Researcher: What surface does this nanobody cover on its target, a putative bacterial oxidoreductase?
Target sequence: MSQPLSFVVLGATGGIGSELCRRLAAKGARLTIGGRNESKLAELAAELRAHAYVVDATQGDQVDRLFDEAIRVNGVIHGVAHCVGSLLLKPAHLTSDAEWSATLETNLTSAFFTVRAAARTMMRLGDL
Starting nanobody: EVQLVESGGGLVQAGGSLRLSCVASGITIGNGMMAWYRQPPGNERDWVATIGPNVKVYADSVKGRFTVSRDNAKNTLYLQMNSLEPEDTATYYCWDNRNDIWGQGTLVTVSS

This is the structural model for those sequences.
């Protein structure tokens, strides 16, 4: 019997992330979901019977651990969705260096950590 | 080898109480995410309660009546069920999220 497709979703408790998770689960996918809000994550995991971890995607080691857990449980990862992001709606002349750095961490660095973890994991499985 | 074994089910009259236990072997449950589900006769398995490191969350149908807890020294997850109603009749299962392992279930029958 073939195994269901296995997906990792970061930012799973946000609007886009949770809707994606529901659609994937409705198609029979095995989900490993990560997010910062433990209560929302626990409820989503219960709804979808998804494998869940509290993850701050701006922390590369936490992202790495999420991928390690997905492999431990499912043996394979077929797809990855990075649904982490935030908006900084502030005029440029009023934006501090710290605010700009945090925006880059949330929207750019976190995505790199996800891509890096996915690439390392998929190379180990020989899918590349 | 990881195994979850539920116990504490039985027949109880409406308004009564039961405490279910789920004993884990082959792992230490720690503060990992674990849950209780129930399957009413002839129906799908429904979520009841989840315990995580810092949260306890409940289905609306059981809020205020059921309490999930654990005792790490005994490697055991508990479900305290109070004010039981006939609609609570089901086979109750525990689930370990981290390892995606289910117990075999314990039957709870609530008579009117």

Modeller: It covers a helix from target Glu38 to Glu47, the following loop and strand, and a second helix bearing Arg72. The binder's CDR2 lies at the Glu38 end, its framework meets Ala46 and Arg49, and CDR3 runs beside His51. Numbering is sequential along each chain. Every structure and change in binding here is computed, and none is confirmed by measurement.

Researcher: Is P53E, in CDR2, a gain or a loss for binding?

Modeller: A predicted gain. Binder Pro53 rests against target Glu38, whereas glutamate hydrogen-bonds to it through the backbone, although binder Asn54 loses its side-chain bond there. Proline has no backbone NH to donate, so removing it probably matters more than adding an acid. This mutant becomes the incumbent, the design to beat.

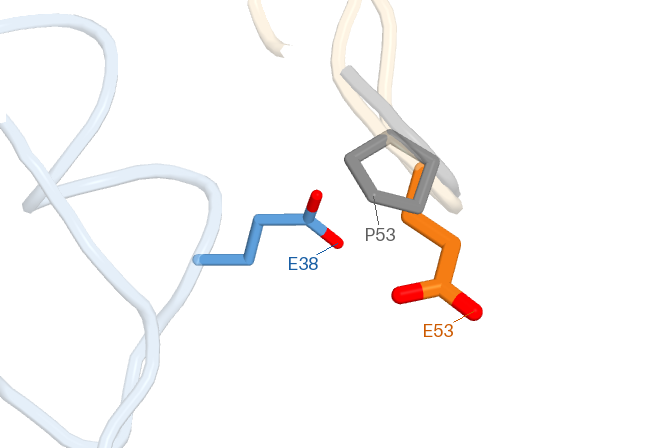
P53E beside target Glu38, with the old side chain gray, the new one orange and target residues blue. Throughout, dashed lines are the polar contacts of just the one model drawn; the text counts only contacts that most of the models share.

Researcher: Which way does G52A+D100N shift affinity?

Modeller: Upward, the prediction says. In CDR2, alanine's methyl settles against target Glu38, which glycine only grazes, and binder Asn54 regains its side-chain bond. In CDR3, Asn100 gives up the salt bridge from Asp100 to target Arg30, so that bridge seems dispensable. Neither mutation can take sole credit, and both enter the incumbent.

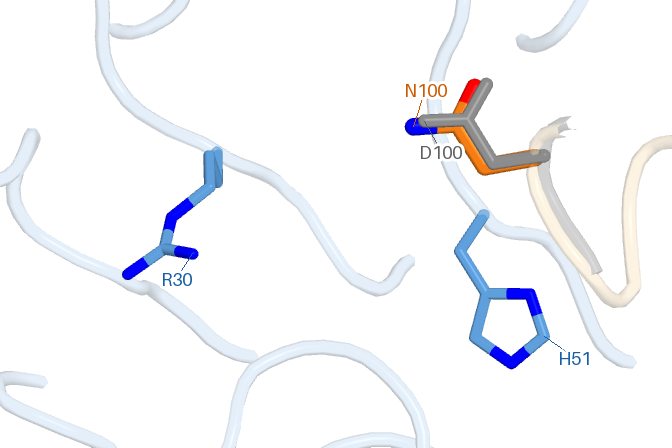
D100N with target Arg30 and His51.

Researcher: Assume M33F+R98P is introduced. Is binding predicted to drop?

Modeller: No, it is predicted to stay level. In CDR1, Met33 touches target Ala42 and Ala52, and phenylalanine extends that to Glu38, Leu41, Ala45 and Val54. In CDR3, proline keeps Arg98's backbone bond to target Arg72 but loses its salt bridge to Glu69. Gains and losses may cancel, and the incumbent stays.

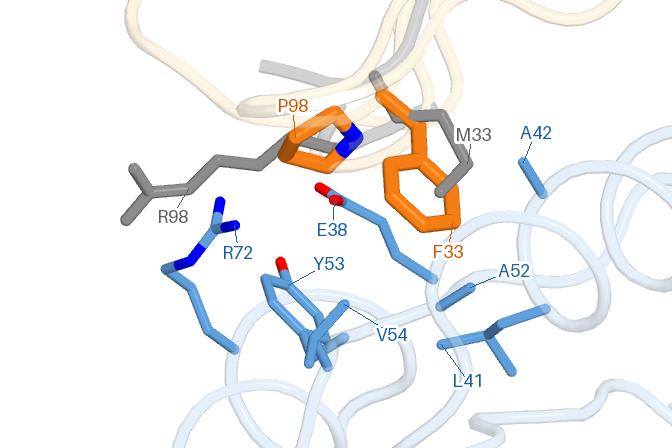
M33F+R98P with target Glu38, Leu41, Ala42, Ala52, Val54 and Arg72.

Researcher: Does N54T count as a gain or a loss?

Modeller: Seemingly neither; the prediction is a wash. Binder Asn54 bonds to target Glu38 through both backbone and side chain, and threonine does the same. Its hydroxyl can apparently stand in for the amide as a donor to the carboxylate. The incumbent keeps asparagine.

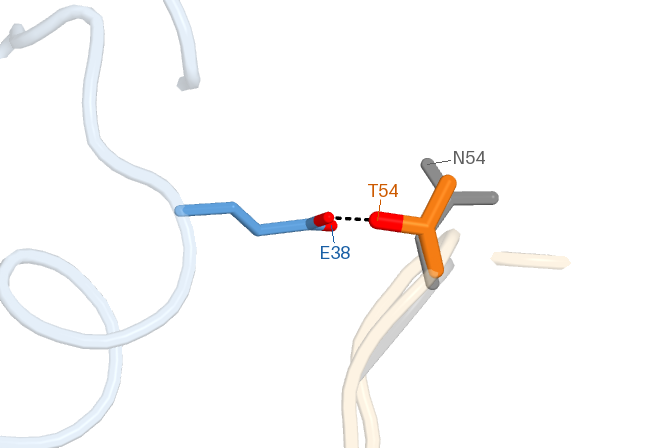
N54T with target Glu38.

Researcher: Predict the direction for M33L+N54R.

Modeller: Downward; affinity likely drops. Binder Leu33 still touches target Ala42 but no longer reaches Ala52. Binder Arg54 keeps only the backbone bond to target Glu38 and forms no salt bridge, despite the opposite charge. Either loss could be responsible, and neither mutation is kept.

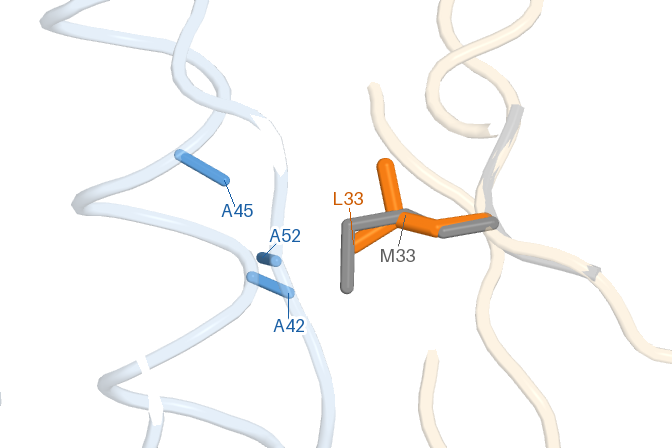
M33L with target Ala42, Ala45 and Ala52.

Researcher: Suppose N54P goes in. Is binding expected to fall?

Modeller: Yes, it is predicted to fall steeply, and the binder cannot be placed reliably on the target. Proline has neither a backbone NH nor a polar side chain, so it cannot reproduce Asn54's bonds to target Glu38. It may also distort the CDR2 turn.

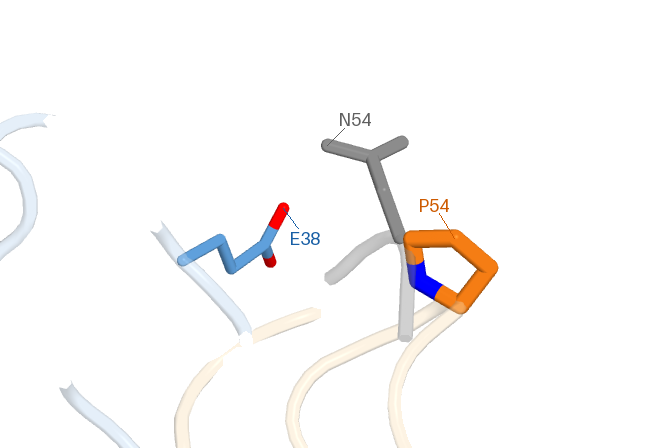
N54P with target Glu38.

Researcher: Gain or loss for M33F+T50A?

Modeller: Neither, as modelled. Binder Phe33 adds target Ala45 to methionine's contacts. In CDR2, Thr50 only brushes target Ala42 and Ala46, and alanine brushes just Ala46. Binder Trp47 and Val57 pick up contacts along the same helix, yet the extra packing brings no clear benefit. The incumbent stands.

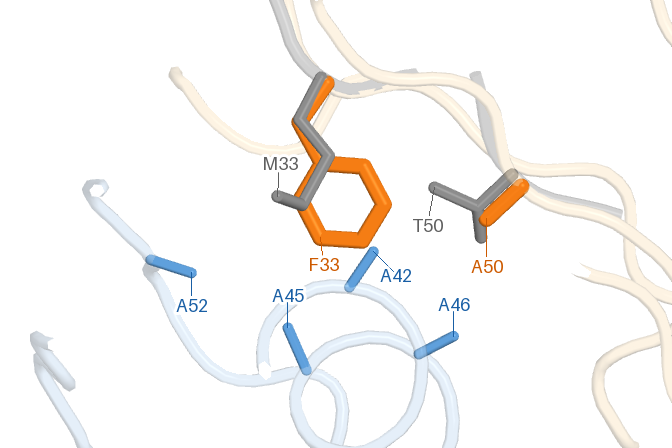
M33F+T50A with target Ala42, Ala45, Ala46 and Ala52.

Researcher: Where does T50A+N97I move affinity?

Modeller: Far downward, by prediction. Binder position 50 remains peripheral. In CDR3, Asn97 hydrogen-bonds to the backbone of target Ala50 and Ala52, which isoleucine's hydrocarbon side chain cannot do, although it stays against His51 and gains a backbone bond there. Binder Trp102 also leaves target Arg49. Since T50A is tolerated alongside M33F, I suspect N97I.

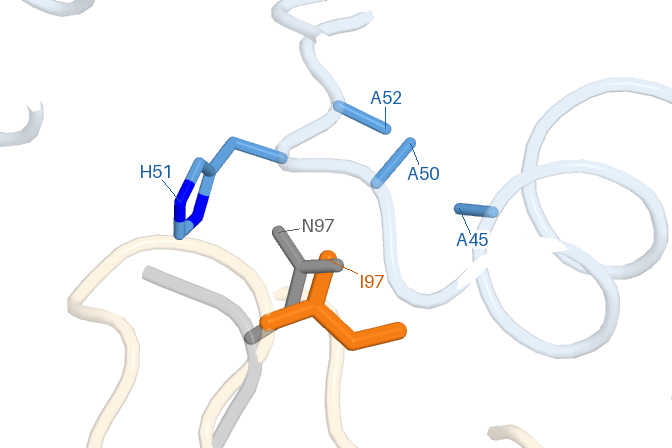
N97I with target Ala45, Ala50, His51 and Ala52.

Researcher: With N97S+R98P in place, is binding predicted to drop?

Modeller: Yes, a severe drop is predicted, with no trustworthy arrangement of the complex. The mutations replace the amide that grips the target's backbone and the arginine that pairs with target Glu69. R98P appears in an earlier mutant that holds level, which points toward serine without isolating it.

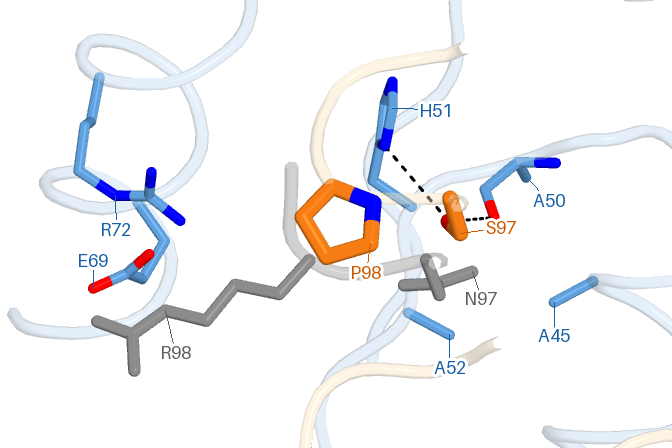
N97S+R98P with target Ala50, His51, Ala52, Glu69 and Arg72.

Researcher: Would you call V55T+N99E a gain or a loss?

Modeller: A large predicted loss. In CDR2, threonine keeps Val55's contacts with target Glu38 and Ser39 and adds a backbone bond to Glu38. In CDR3, glutamate turns Asn99's hydrogen bond with target Arg72 into a salt bridge. However, binder Asn54 loses its side-chain bond to Glu38, Trp95 leaves target Arg49, and Asn97 releases target Ala50. The new bonds appear to cost established ones.

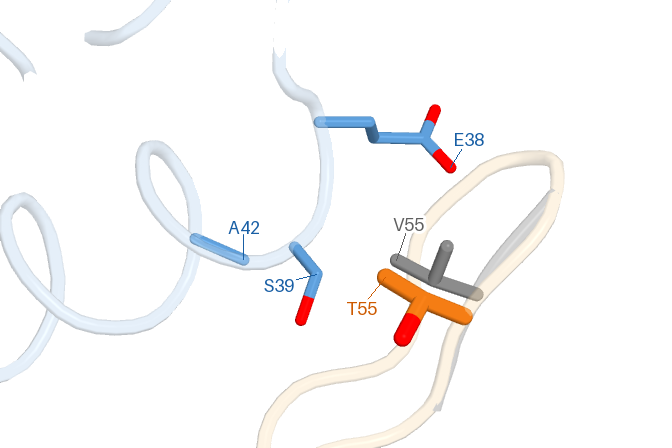
V55T with target Glu38, Ser39 and Ala42.

Researcher: Which direction does N97S take on its own?

Modeller: Sharply downward in the prediction, which no longer settles on a dependable binding position. Serine is polar, but probably too short to span the backbone of target Ala50 and Ala52 as asparagine's amide does. This mutation alone is enough to account for the outcome of N97S+R98P.

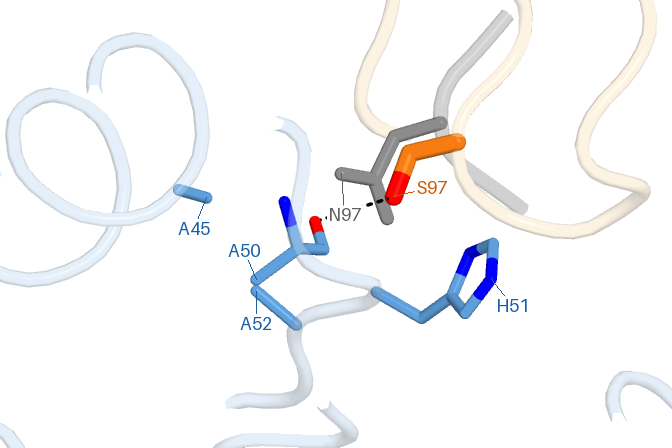
N97S with target Ala45, Ala50, His51 and Ala52.

Researcher: Assume R98I. Does predicted binding drop?

Modeller: Yes, it is predicted to drop. Isoleucine keeps the backbone bond to target Arg72, escapes the like charge there and touches target Tyr53, but forfeits the salt bridge to Glu69. That bridge plausibly helps. It is not indispensable, though, since M33F+R98P holds level without it. The incumbent retains Arg98.

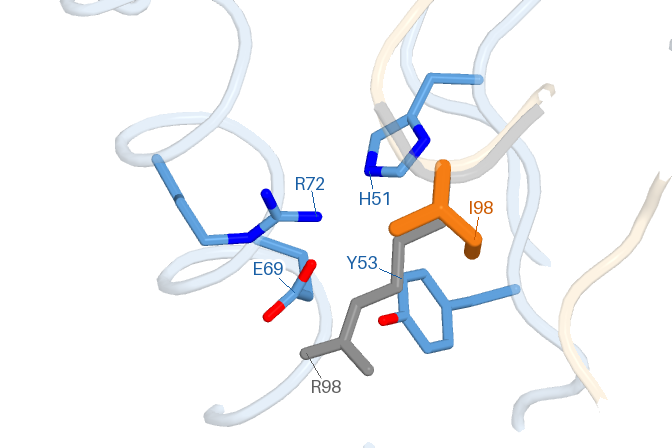
R98I with target His51, Tyr53, Glu69 and Arg72.

Researcher: Is V57M+R98I a gain or a loss?

Modeller: A heavy predicted loss, beyond that of R98I alone, and the binder's placement becomes uncertain. Binder Val57, in CDR2, lies against target Ser39 and Glu43. The longer methionine may fit poorly against that helix, compounding the removal of Arg98's salt bridge.

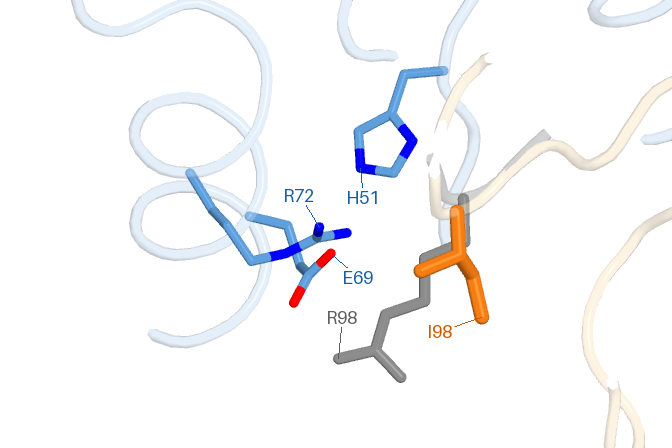
R98I, with the mutant laid onto the earlier design's pose, beside target His51, Glu69 and Arg72.

Researcher: How does N54S+V55Y shift affinity?

Modeller: Steeply downward, as computed, with no credible docking left to inspect. Binder Asn54 bonds to target Glu38, and Val55 nestles against Glu38 and Ser39. Because threonine's hydroxyl serves at position 54, the bulky tyrosine is the likelier cause, but the two are not separated.

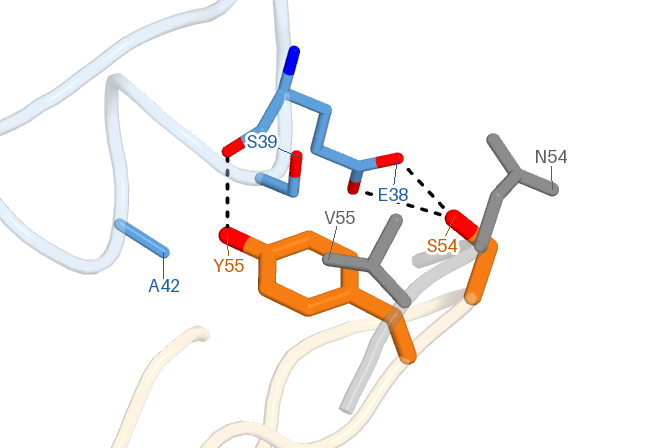
N54S+V55Y with target Glu38, Ser39 and Ala42.

Researcher: If V57K is introduced, should binding drop?

Modeller: Yes, it is predicted to drop greatly, and the modelled complex is unreliable. Lysine might seem a natural partner for target Glu43, but valine's contact with Ser39 and Glu43 is close packing. Together with the methionine mutant, this suggests that long, flexible side chains suit the spot poorly.

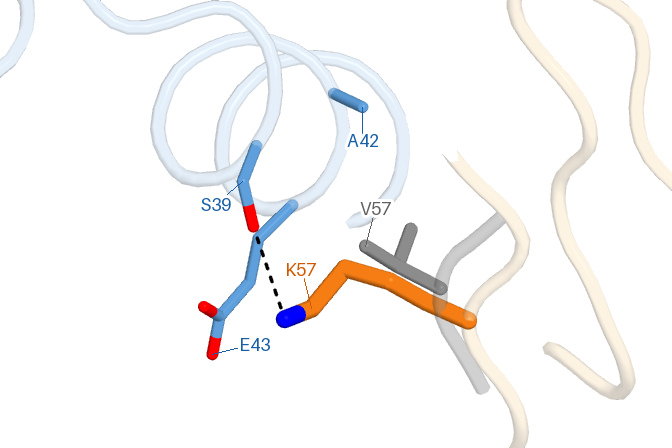
V57K with target Ser39, Ala42 and Glu43.

Researcher: And M33S+N54V, gain or loss?

Modeller: A major predicted loss, again without a convincing bound position. Serine is probably too small to replace binder Met33 against target Ala42 and Ala52. Valine has threonine's shape but no hydroxyl to offer target Glu38. Both could contribute.

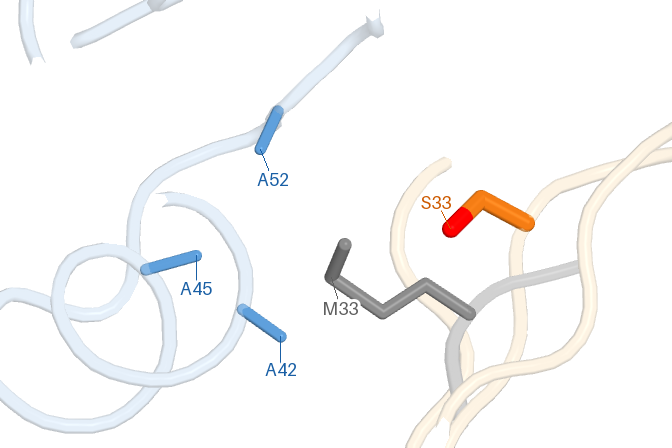
M33S with target Ala42, Ala45 and Ala52.

Researcher: Predict the direction for A52Y+N97Y.

Modeller: Far downward; affinity likely collapses, and no binding arrangement is well supported. Binder Ala52 fits against target Glu38, while Asn97 sits close to the target's backbone. A large ring could crowd either site, and losing the Asn97 amide may suffice, as it does with serine.

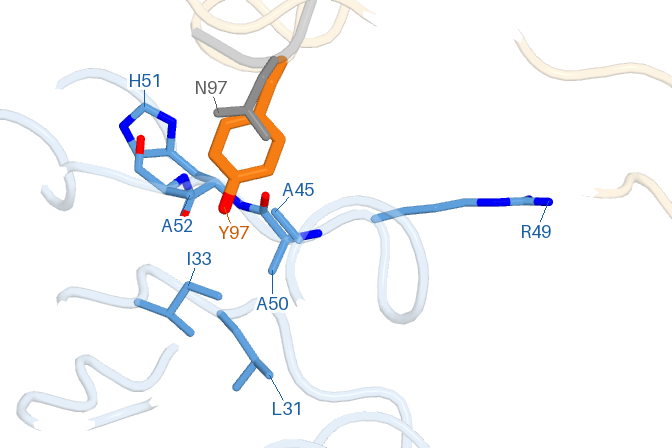
N97Y, with the mutant laid onto the earlier design's pose, beside target Ala45, Arg49, Ala50, His51 and Ala52.

Researcher: Assume T50A+E53W is introduced. Is binding predicted to drop?

Modeller: No, it is predicted to rise. Binder Glu53 makes a backbone bond to target Glu38 but puts a like charge beside it. Tryptophan gives up both and spreads over target Glu38, Leu41, Ala42, Ala52 and Val54, a largely nonpolar patch suited to a broad ring. Binder Met33 shifts from target Ala52 to Ala45 and Ala46, and binder Ala52 leaves Glu38. Binder Ala50 makes no lasting contact, so tryptophan probably drives the gain, although the smaller alanine may make room. Both mutations are kept.

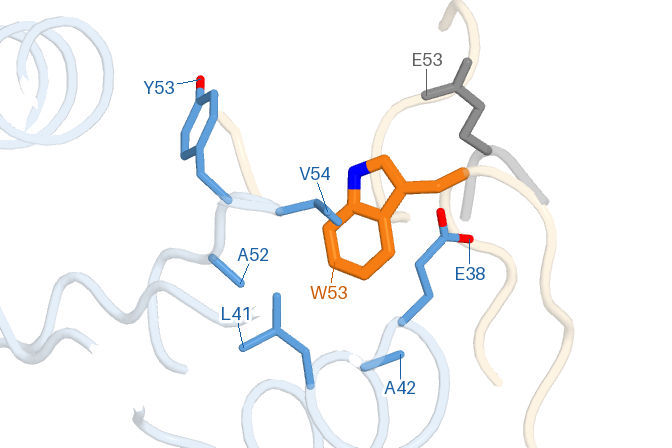
E53W with target Glu38, Leu41, Ala42, Ala52, Tyr53 and Val54.

Researcher: Which design is best overall?

Modeller: That one, which carries T50A+G52A+P53W+D100N relative to the start. Its predicted binding is far better, and its interface is modelled with confidence.
Final nanobody: EVQLVESGGGLVQAGGSLRLSCVASGITIGNGMMAWYRQPPGNERDWVAAIAWNVKVYADSVKGRFTVSRDNAKNTLYLQMNSLEPEDTATYYCWDNRNNIWGQGTLVTVSS

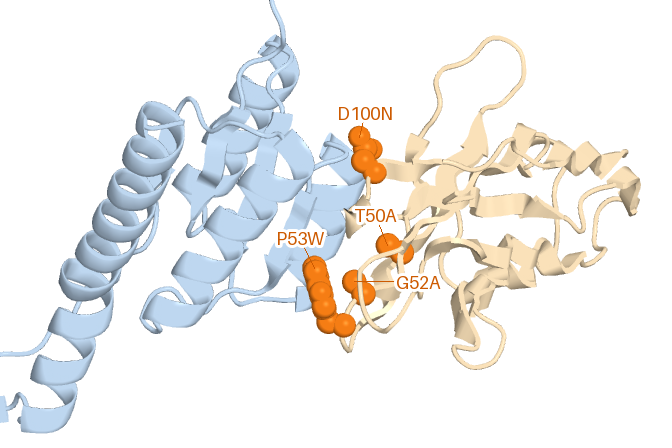
The final complex, with the target pale blue, the binder pale orange and side chains that differ from the start as orange spheres.

Researcher: What does this target want from a binder?

Modeller: Along the first helix, the predictions favor a broad aromatic at binder position 53, covering target Leu41, Ala42, Ala52 and Val54, with methionine or phenylalanine at 33. Position 54 does best with a compact donor to target Glu38, asparagine or threonine. Small residues at 50 and 52 and valines at 55 and 57 complete that side.

In CDR3, they favor Asn97 for bonding to the target's backbone, Arg98 for pairing with target Glu69, and Asn99 beside target Arg72. No acid is needed at 100. Binder Tyr37, Arg45, Trp47, Trp95 and Trp102 hold the region around target Ala46 and Arg49, though no mutant tests them.

The predictions argue against replacing Asn97, putting proline at 54 or lengthening the side chain at 57. They also discourage choosing a residue for its charge alone, because every mutant that adds an opposite charge near target Glu38, Glu43 or Arg72 fares worse.